Client: What is the target, and where is the binder meant to sit?

Consultant: It is a DUF3349 domain-containing protein from Lysobacter capsici. The modelled site combines helical surface with neighbouring loops, including one near the N-terminus.

Client: Here is the target sequence: MTSSDLPDHLRGTAELVARAYPHGIPAADYLPLLSVLAEHMSQSNLALLADVWSNHEGSGYNDVLRVLSDPAPSSAVRDRLDAAGFAQWVEQP

And here is the starting nanobody: QLQLVESGGGLVQAGGSMRLSCAASRNIEDVLVGWHRQAPGKQRELVAKIFTIWITYADSVKGRFTISRDNTKNTVYLQMNSLKVEDTAVYYCAATDILEKTTYWGQGTQVTVSS

A model of the two together, with the target as the first chain:
């Protein structure tokens, strides 16, 4: 019923991204960010978080489908995530 | 269910400050909470939102407004500084449980900025 049931992985991912982008996600980084995260989490979980980050209500699932069909990963985005603890996040059980 | 009660609105002169509060009926730590506003004849627009430590602002309010949360009081705040006449609107608190995809709205509080 409440958000207190939010899975730890979703909370941890949101916090990772907040550390990587303390001033917000630039428009150019949004789809590359989804592309990188899609390598390590389910599309349904990523779509829930994409709705948090998106400026358009309800667009998250379509954005994830787009990056799954046309990946646009970015080394700059990956480097930014690495600085925020991405390797440790990937290794969480 | 989740009930939201906004407070803190009123009349303020341009250049002034005002703080809005949104008290929730239960814990909102993992809930996406946002402030929205609607001026007469306009569509409702997002002003600011907070989810865990993630915060987003509309471009029109960046640098002037600050959203914050006090989890011990289940309350989200909107500190509004350097207010302009164009900030005049009814301000709504909204809370979204992203797992259930359900959004709960407060009744709204009027903010009027006079020149």
């Amino acid at each position: 019923m409440t958000s207190s049931d939010l899975p730890d992985h979703l909370r941890g991912t949101a916090e990772l991204v907040a550390r990587a982008y303390p001033h917000g996600i630039p428009a150019a980084d949004y789809l590359p960010l989804l592309s990188v995260l899609a390598e390590h989490m389910s599309q349904s979980n990523l779509a829930l978080l994409a709705d948090v980050w998106s400026n358009h209500e309800g667009s998250g699932y379509n954005d994830v489908l787009r990056v799954l069909s046309d990946p646009a990963p970015s080394s700059a985005v990956r480097d930014r995530l690495d600085a925020a603890g991405f390797a440790q996040w990937v290794e969480q059980p | 269910q989740l009930q939201l009660v906004e407070s803190g609105g009123g009349l303020v002169q341009a250049g002034g400050s005002m703080r809005l509060s949104c008290a929730a009926s239960r814990n909102i730590e993992d809930v996406l909470v946002g402030w929205h506003r609607q001026a007469p004849g306009k569509q409702r627009e997002l002003v600011a939102k907070i989810f865990t430590i993630w915060i987003t602002y509309a471009d029109s309010v960046k640098g002037r407004f600050t959203i914050s949360r006090d989890n011990t009081k289940n309350t989200v705040y909107l500190q509004m500084n350097s207010l302009k006449v164009e900030d005049t609107a009814v301000y709504y608190c909204a809370a979204t449980d992203i797992l259930e995809k359900t959004t709960y709205w407060g009744q709204g509080t009027q903010v009027t900025v006079s020149s």

How should I read the comparisons?

Consultant: Every structure, and every gain, loss or tie, is a computational estimate rather than a measurement. Each design is made from the best design so far and compared with it. Residues are numbered sequentially along each chain, without an antibody scheme.

Client: What does K49D/F51W in CDR2 do?

Consultant: Predicted affinity decreases. The substitutions reverse a charge and enlarge an aromatic ring, but neither this design nor the start can be placed reliably on the target, so contacts offer no explanation. The start stays.

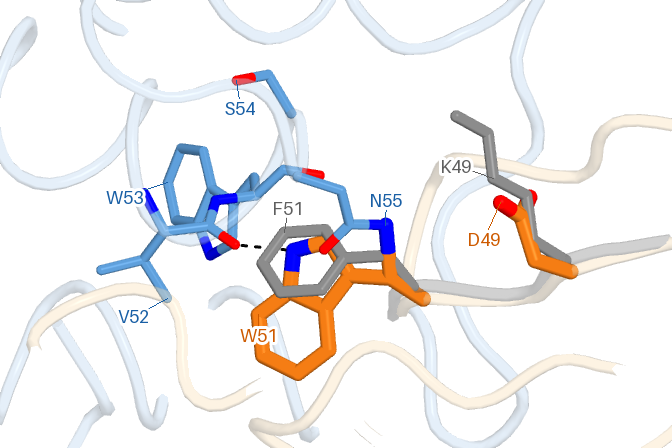
K49D/F51W with target V52, W53, S54 and N55, showing old side chains in gray, new ones in orange and target residues in blue. Only one of the repeated predictions is pictured each time, with dashes for its possible hydrogen bonds; some don't hold up in repeat predictions, and the text doesn't count them.

Client: And K49R/I53A, also in CDR2?

Consultant: The calculation favors it, making it the best design so far. A defined pose appears, in which binder R49 hydrogen-bonds to the backbone of target V52 and the small A53 just brushes target A18. Arginine may supply a useful donor, or trimming isoleucine may relieve crowding against the helix; the pair does not separate these effects.

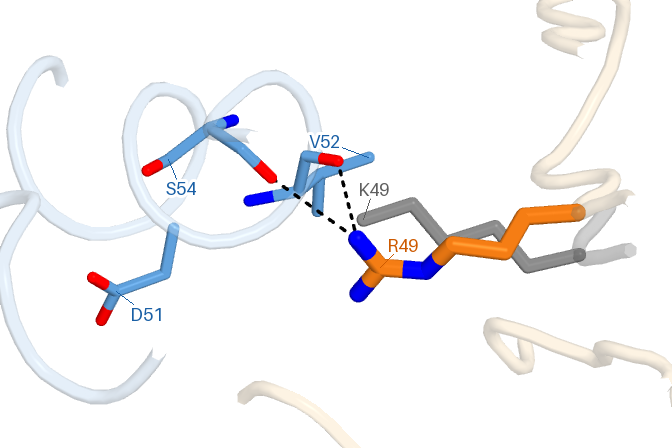
K49R with target D51, V52 and S54.

Client: What happens with W54R?

Consultant: Predicted affinity decreases sharply. Binder W54 rests against target A18, V52 and W53, and with arginine there is no longer a reliable pose. This largely nonpolar patch probably cannot compensate for burying a charge. W54 is retained.

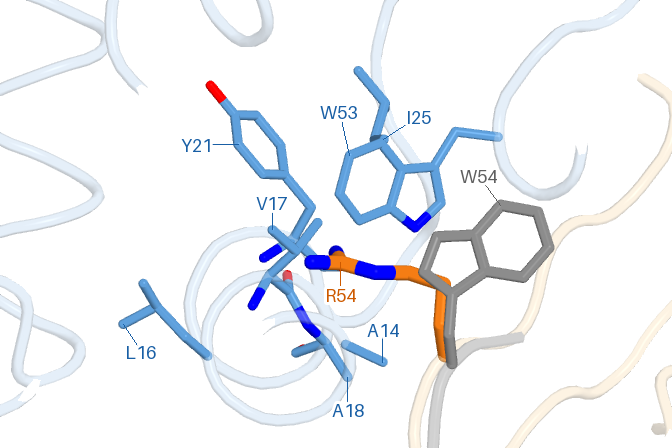
W54R with target A18, Y21, I25 and W53.

Client: How about E100Y in CDR3?

Consultant: Predicted affinity is essentially unchanged, so E100 stays. Glutamate and tyrosine both only graze target T2, which suggests that this position is too peripheral for either a charge or a ring to matter much.

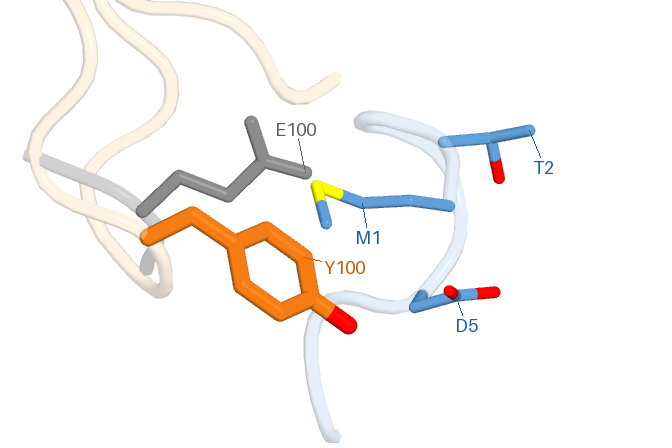
E100Y with target M1, T2 and D5.

Client: What about V31F/W54F?

Consultant: Predicted affinity increases, and both substitutions carry forward. In CDR1, V31 has no lasting contact, while F31 lightly touches target S3. Binder F54 keeps tryptophan's contacts with target A18 and W53 and trades V52 for G24 and I25. The smaller ring may fit this patch better, though either substitution could account for the gain.

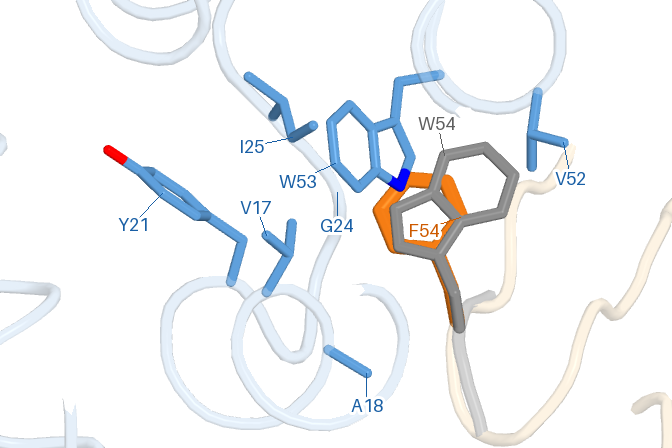
W54F with target A18, G24, I25, V52 and W53.

Client: How does I98Q in CDR3 fare?

Consultant: It is strongly disfavored by the calculation and is dropped. Binder I98 lies against target V52, whereas the glutamine design has no dependable placement. A polar amide is probably a poor replacement for a branched hydrocarbon against that valine.

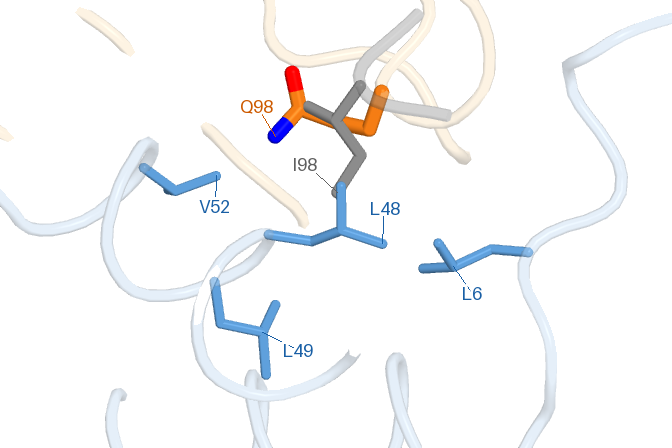
I98Q with target L6, L48, L49 and V52.

Client: And T56G in CDR2?

Consultant: The calculation shows no clear preference, so T56 remains. Its faint contact with target N55 disappears with glycine, while binder F54 gains target V52 and loses A18 and G24. The threonine side chain seems to contribute little.

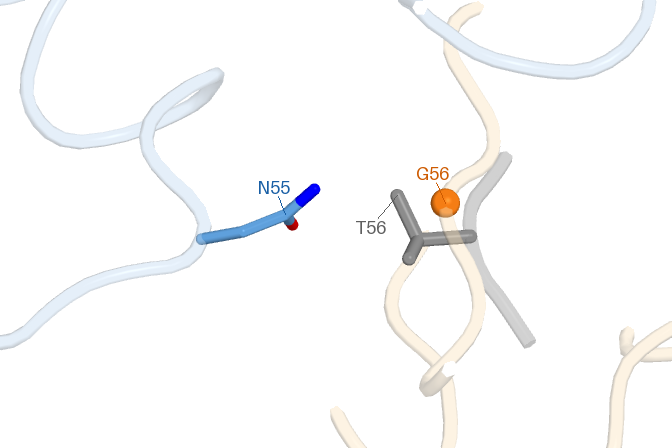
T56G with target N55.

Client: What does E100S give?

Consultant: Predicted affinity stays about level. Neither residue holds a steady contact with the target here, and although binder L99 picks up target P7, no net benefit follows. As with tyrosine, position 100 looks tolerant. E100 is kept.

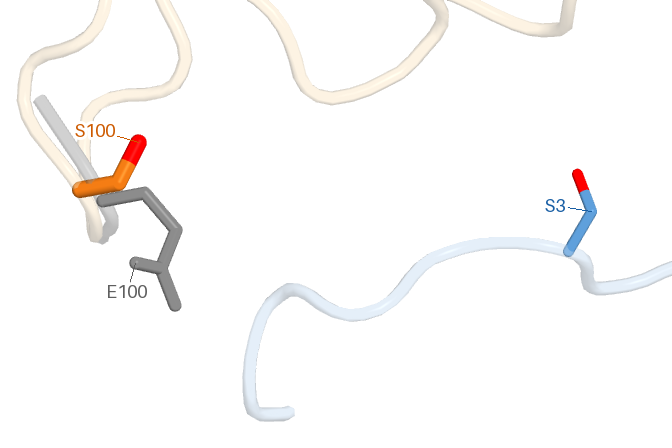
E100S with target S3.

Client: What about R26M in CDR1?

Consultant: The computed effect is neutral, and R26 stays. Arginine only skims target T2, and methionine makes no persistent contact, so the positive charge appears dispensable at this edge of the interface.

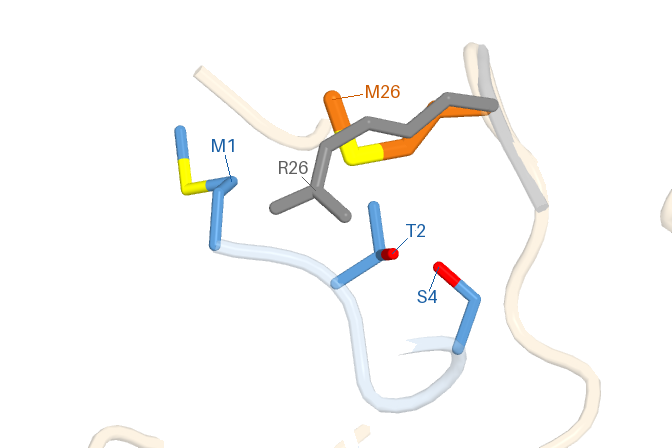
R26M with target M1, T2 and S4.

Client: And D97T in CDR3?

Consultant: Predicted affinity decreases, so D97 is retained. Aspartate brushes target S3, while threonine settles against target T2. Binder L99 gains target P7, and binder K101 forms a salt bridge with target D51. However, I98 loses target V52 and L99 loses target L6. Those nonpolar contacts may be worth more than everything gained.

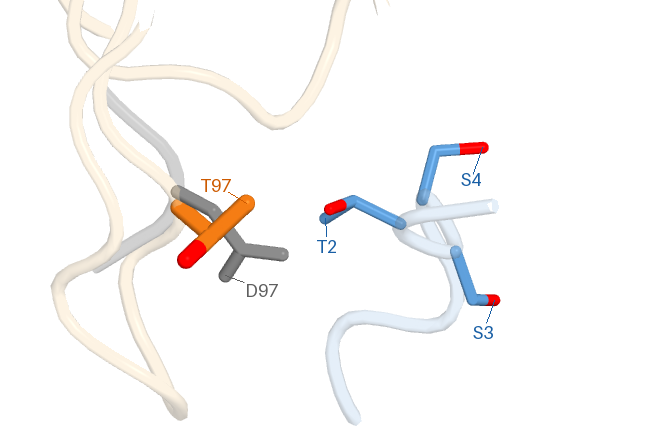
D97T with target T2, S3 and S4.

Client: How does R49Y compare?

Consultant: The calculation disfavors it heavily. Binder R49 hydrogen-bonds to the backbone of target V52 and S54, and with tyrosine the pose becomes uncertain. Backbone carbonyls suit a flexible, positively charged donor, and a rigid, neutral phenol probably cannot engage them in the same way. R49 stays.

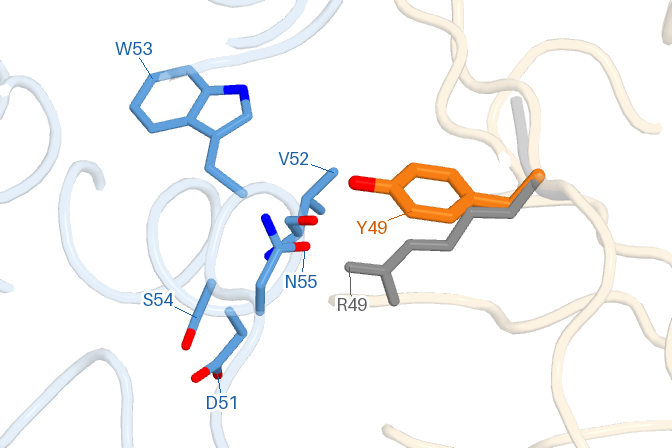
R49Y with target D51, V52, W53 and S54.

Client: What happens with R49M/F54L?

Consultant: There is a large decrease in predicted affinity, and neither substitution is kept. No trustworthy pose remains. Methionine's side chain cannot donate arginine's hydrogen bonds, and leucine lacks the broad ring that meets target A18, G24, I25 and W53. Either loss could be responsible.

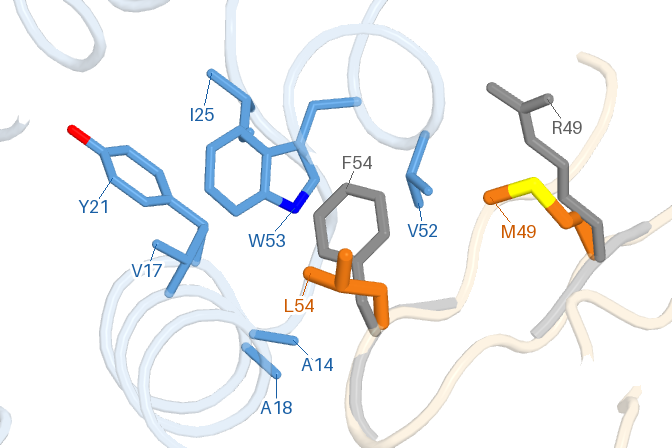
R49M/F54L with target A18, I25, V52 and W53.

Client: And T52I in CDR2?

Consultant: Predicted affinity increases, giving a new best design so far. Threonine only grazes target L6, R11, A14 and E15, while isoleucine packs against L6, A14 and E15. The larger, nonpolar side chain plausibly fills spare room between loop and helix. Elsewhere, binder R26 meets target T2 and L99 meets target P7, though binder D30 comes close to the like-charged target D5.

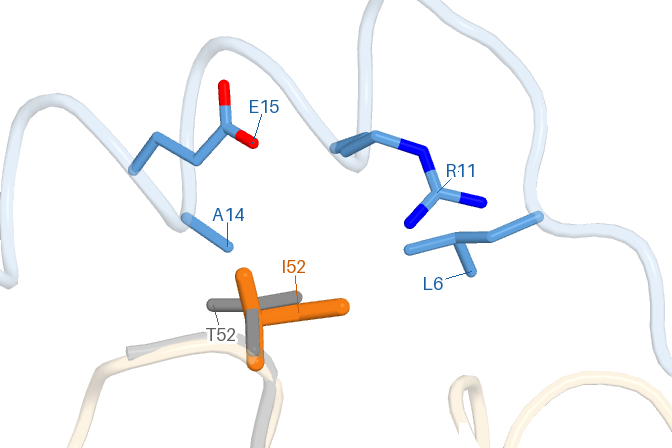
T52I with target L6, R11, A14 and E15.

Client: What about R49F/F54Y?

Consultant: This pair is strongly disfavored by the calculation and is set aside. The design cannot be placed with confidence. Phenylalanine at 49 has no side-chain donor for the target backbone, and tyrosine at 54 adds a hydroxyl to the ring that sits by target I25 and W53. Given R49Y, the first change might suffice to explain the drop.

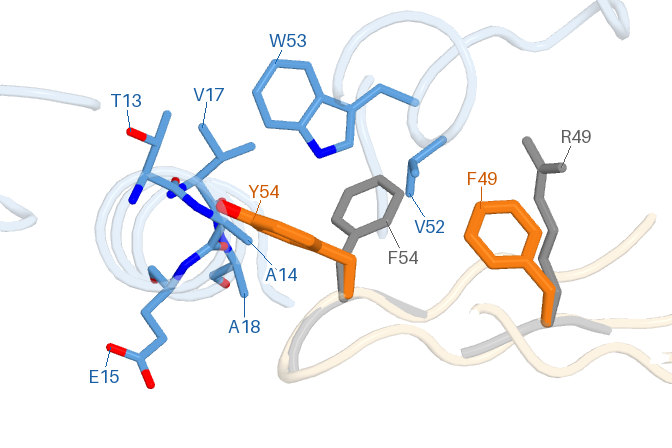
R49F/F54Y with target A14, A18, V52 and W53.

Client: How does R49K fare?

Consultant: It is favored by the calculation and carries forward. Lysine, the starting residue, bonds to the backbone of target V52 and S54 just as arginine does. Binder F54 exchanges target G24 for V52, and binder D30 is no longer close to target D5. The slimmer side chain may allow better seating with less repulsion. This also hints that I53A drives the gain from K49R/I53A, although the surrounding sequence differs.

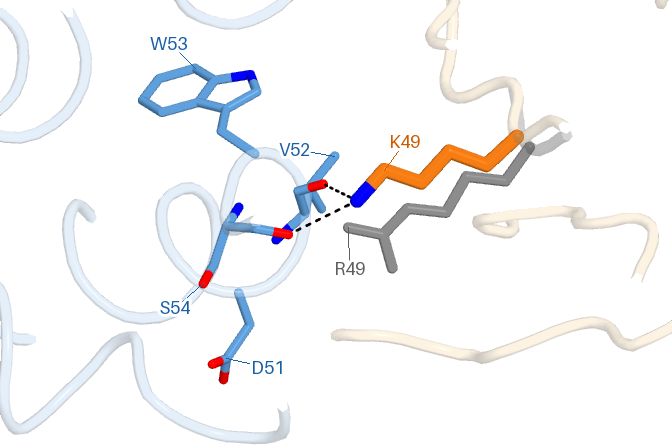
R49K with target D51, V52, W53 and S54.

Client: What does L32D/F54Y do?

Consultant: Predicted affinity decreases steeply, so both are discarded. Binder L32 in CDR1 touches target V52, and F54 touches target A18, I25, V52 and W53; neither replacement keeps a stable contact. The pose shifts, separating binder K49 from target S54, F51 from target L6, and L99 from target P7. Added polarity at nonpolar contacts is a likely cause, but tyrosine's own share is unresolved.

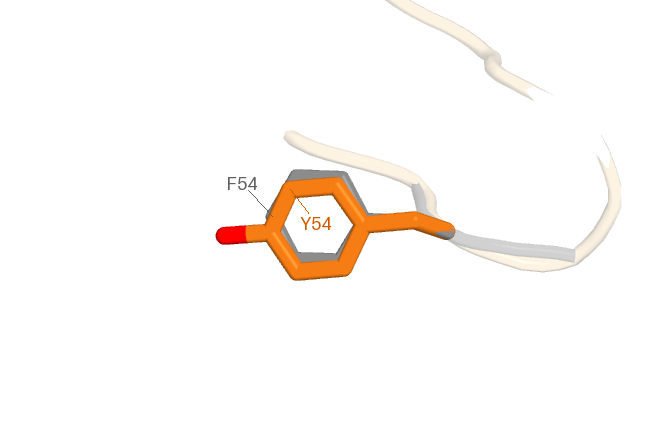
F54Y, with no target residue near enough to be drawn.

Client: And F31L/F54W?

Consultant: The calculation disfavors it, leaving both phenylalanines in place. Neither residue at 31 holds a target contact, and W54 meets the same target residues as F54, so direct contacts explain little. Binder D30 again approaches target D5, which may add repulsion, but neither substitution can be singled out.

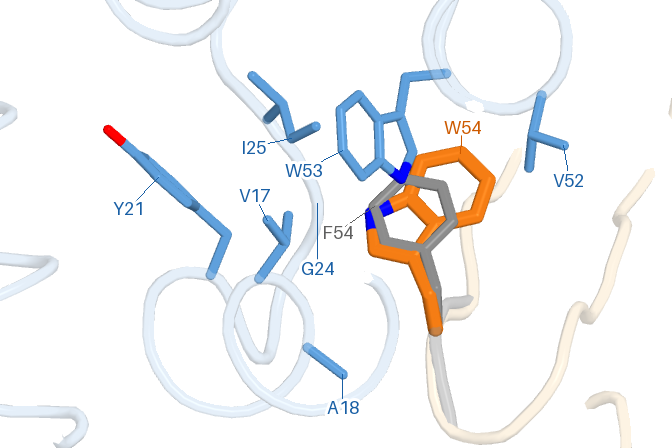
F54W with target A18, I25, V52 and W53.

Client: What about K49M/K101M?

Consultant: Predicted affinity decreases greatly, and both lysines stay. Binder K49 bonds to the backbone of target V52 and S54, while K101 in CDR3 hardly reaches target L48. With two methionines, no reliable pose is found. Losing the donor at 49 is the likelier cause, though it is not isolated here.

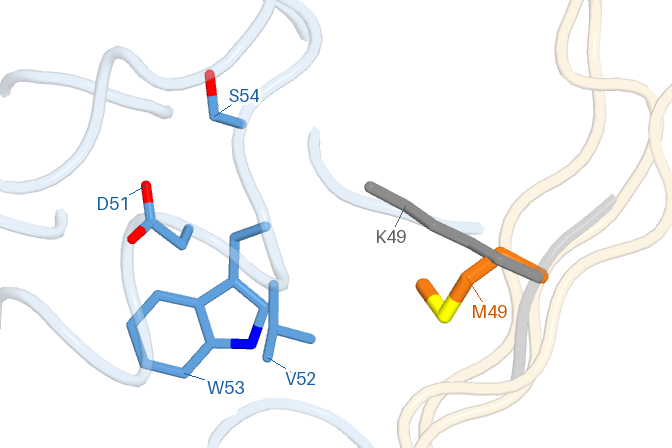
K49M with target D51, V52, W53 and S54.

Client: Which design is best overall?

Consultant: The one reached with R49K, which the calculation favors far above the start. With lysine restored, its net substitutions are V31F/T52I/I53A/W54F, and its interface is predicted with confidence.

Its sequence is: QLQLVESGGGLVQAGGSMRLSCAASRNIEDFLVGWHRQAPGKQRELVAKIFIAFITYADSVKGRFTISRDNTKNTVYLQMNSLKVEDTAVYYCAATDILEKTTYWGQGTQVTVSS

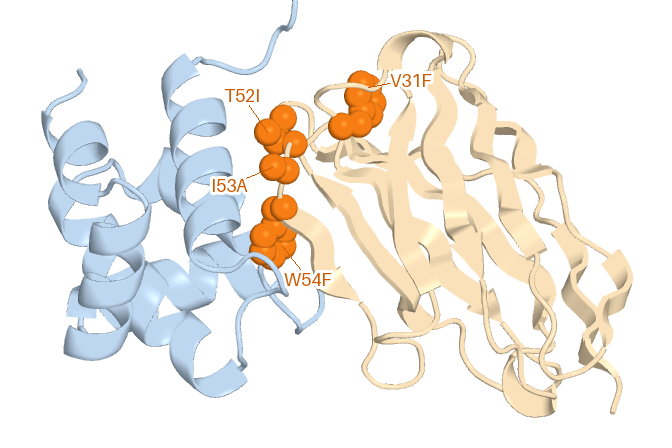
The whole final complex, with the target pale blue, the binder pale orange and side chains that differ from the start as orange spheres.

Client: So what does this target want from a binder?

Consultant: The predictions favor a nonpolar core built around CDR2. Binder F51 covers target L6, A14, L49 and V52. Isoleucine is preferred to threonine at 52, against target L6, R11, A14 and E15. An aromatic ring at 54 meets target A18, I25, V52 and W53, with phenylalanine ahead of tryptophan, though only in designs that also change position 31. A small residue at 53 may help. Aliphatic side chains complete the surface: binder L32 and I98 on target V52, I98 and L99 on target L6, and L99 on target P7.

Polar anchors flank that core. At binder position 49, the predictions favor a flexible, positive donor for the backbone of target V52 and S54, with lysine ahead of arginine. Binder D30 forms a modelled salt bridge with target R11 and a hydrogen bond to the backbone of target L6, although no substitution tests it.

Binder positions 26, 56 and 100 appear tolerant. The predictions argue against uncharged or acidic replacements at 49, charged or strongly polar residues in the nonpolar core, and new peripheral contacts that come at the expense of packing on target L6 and V52.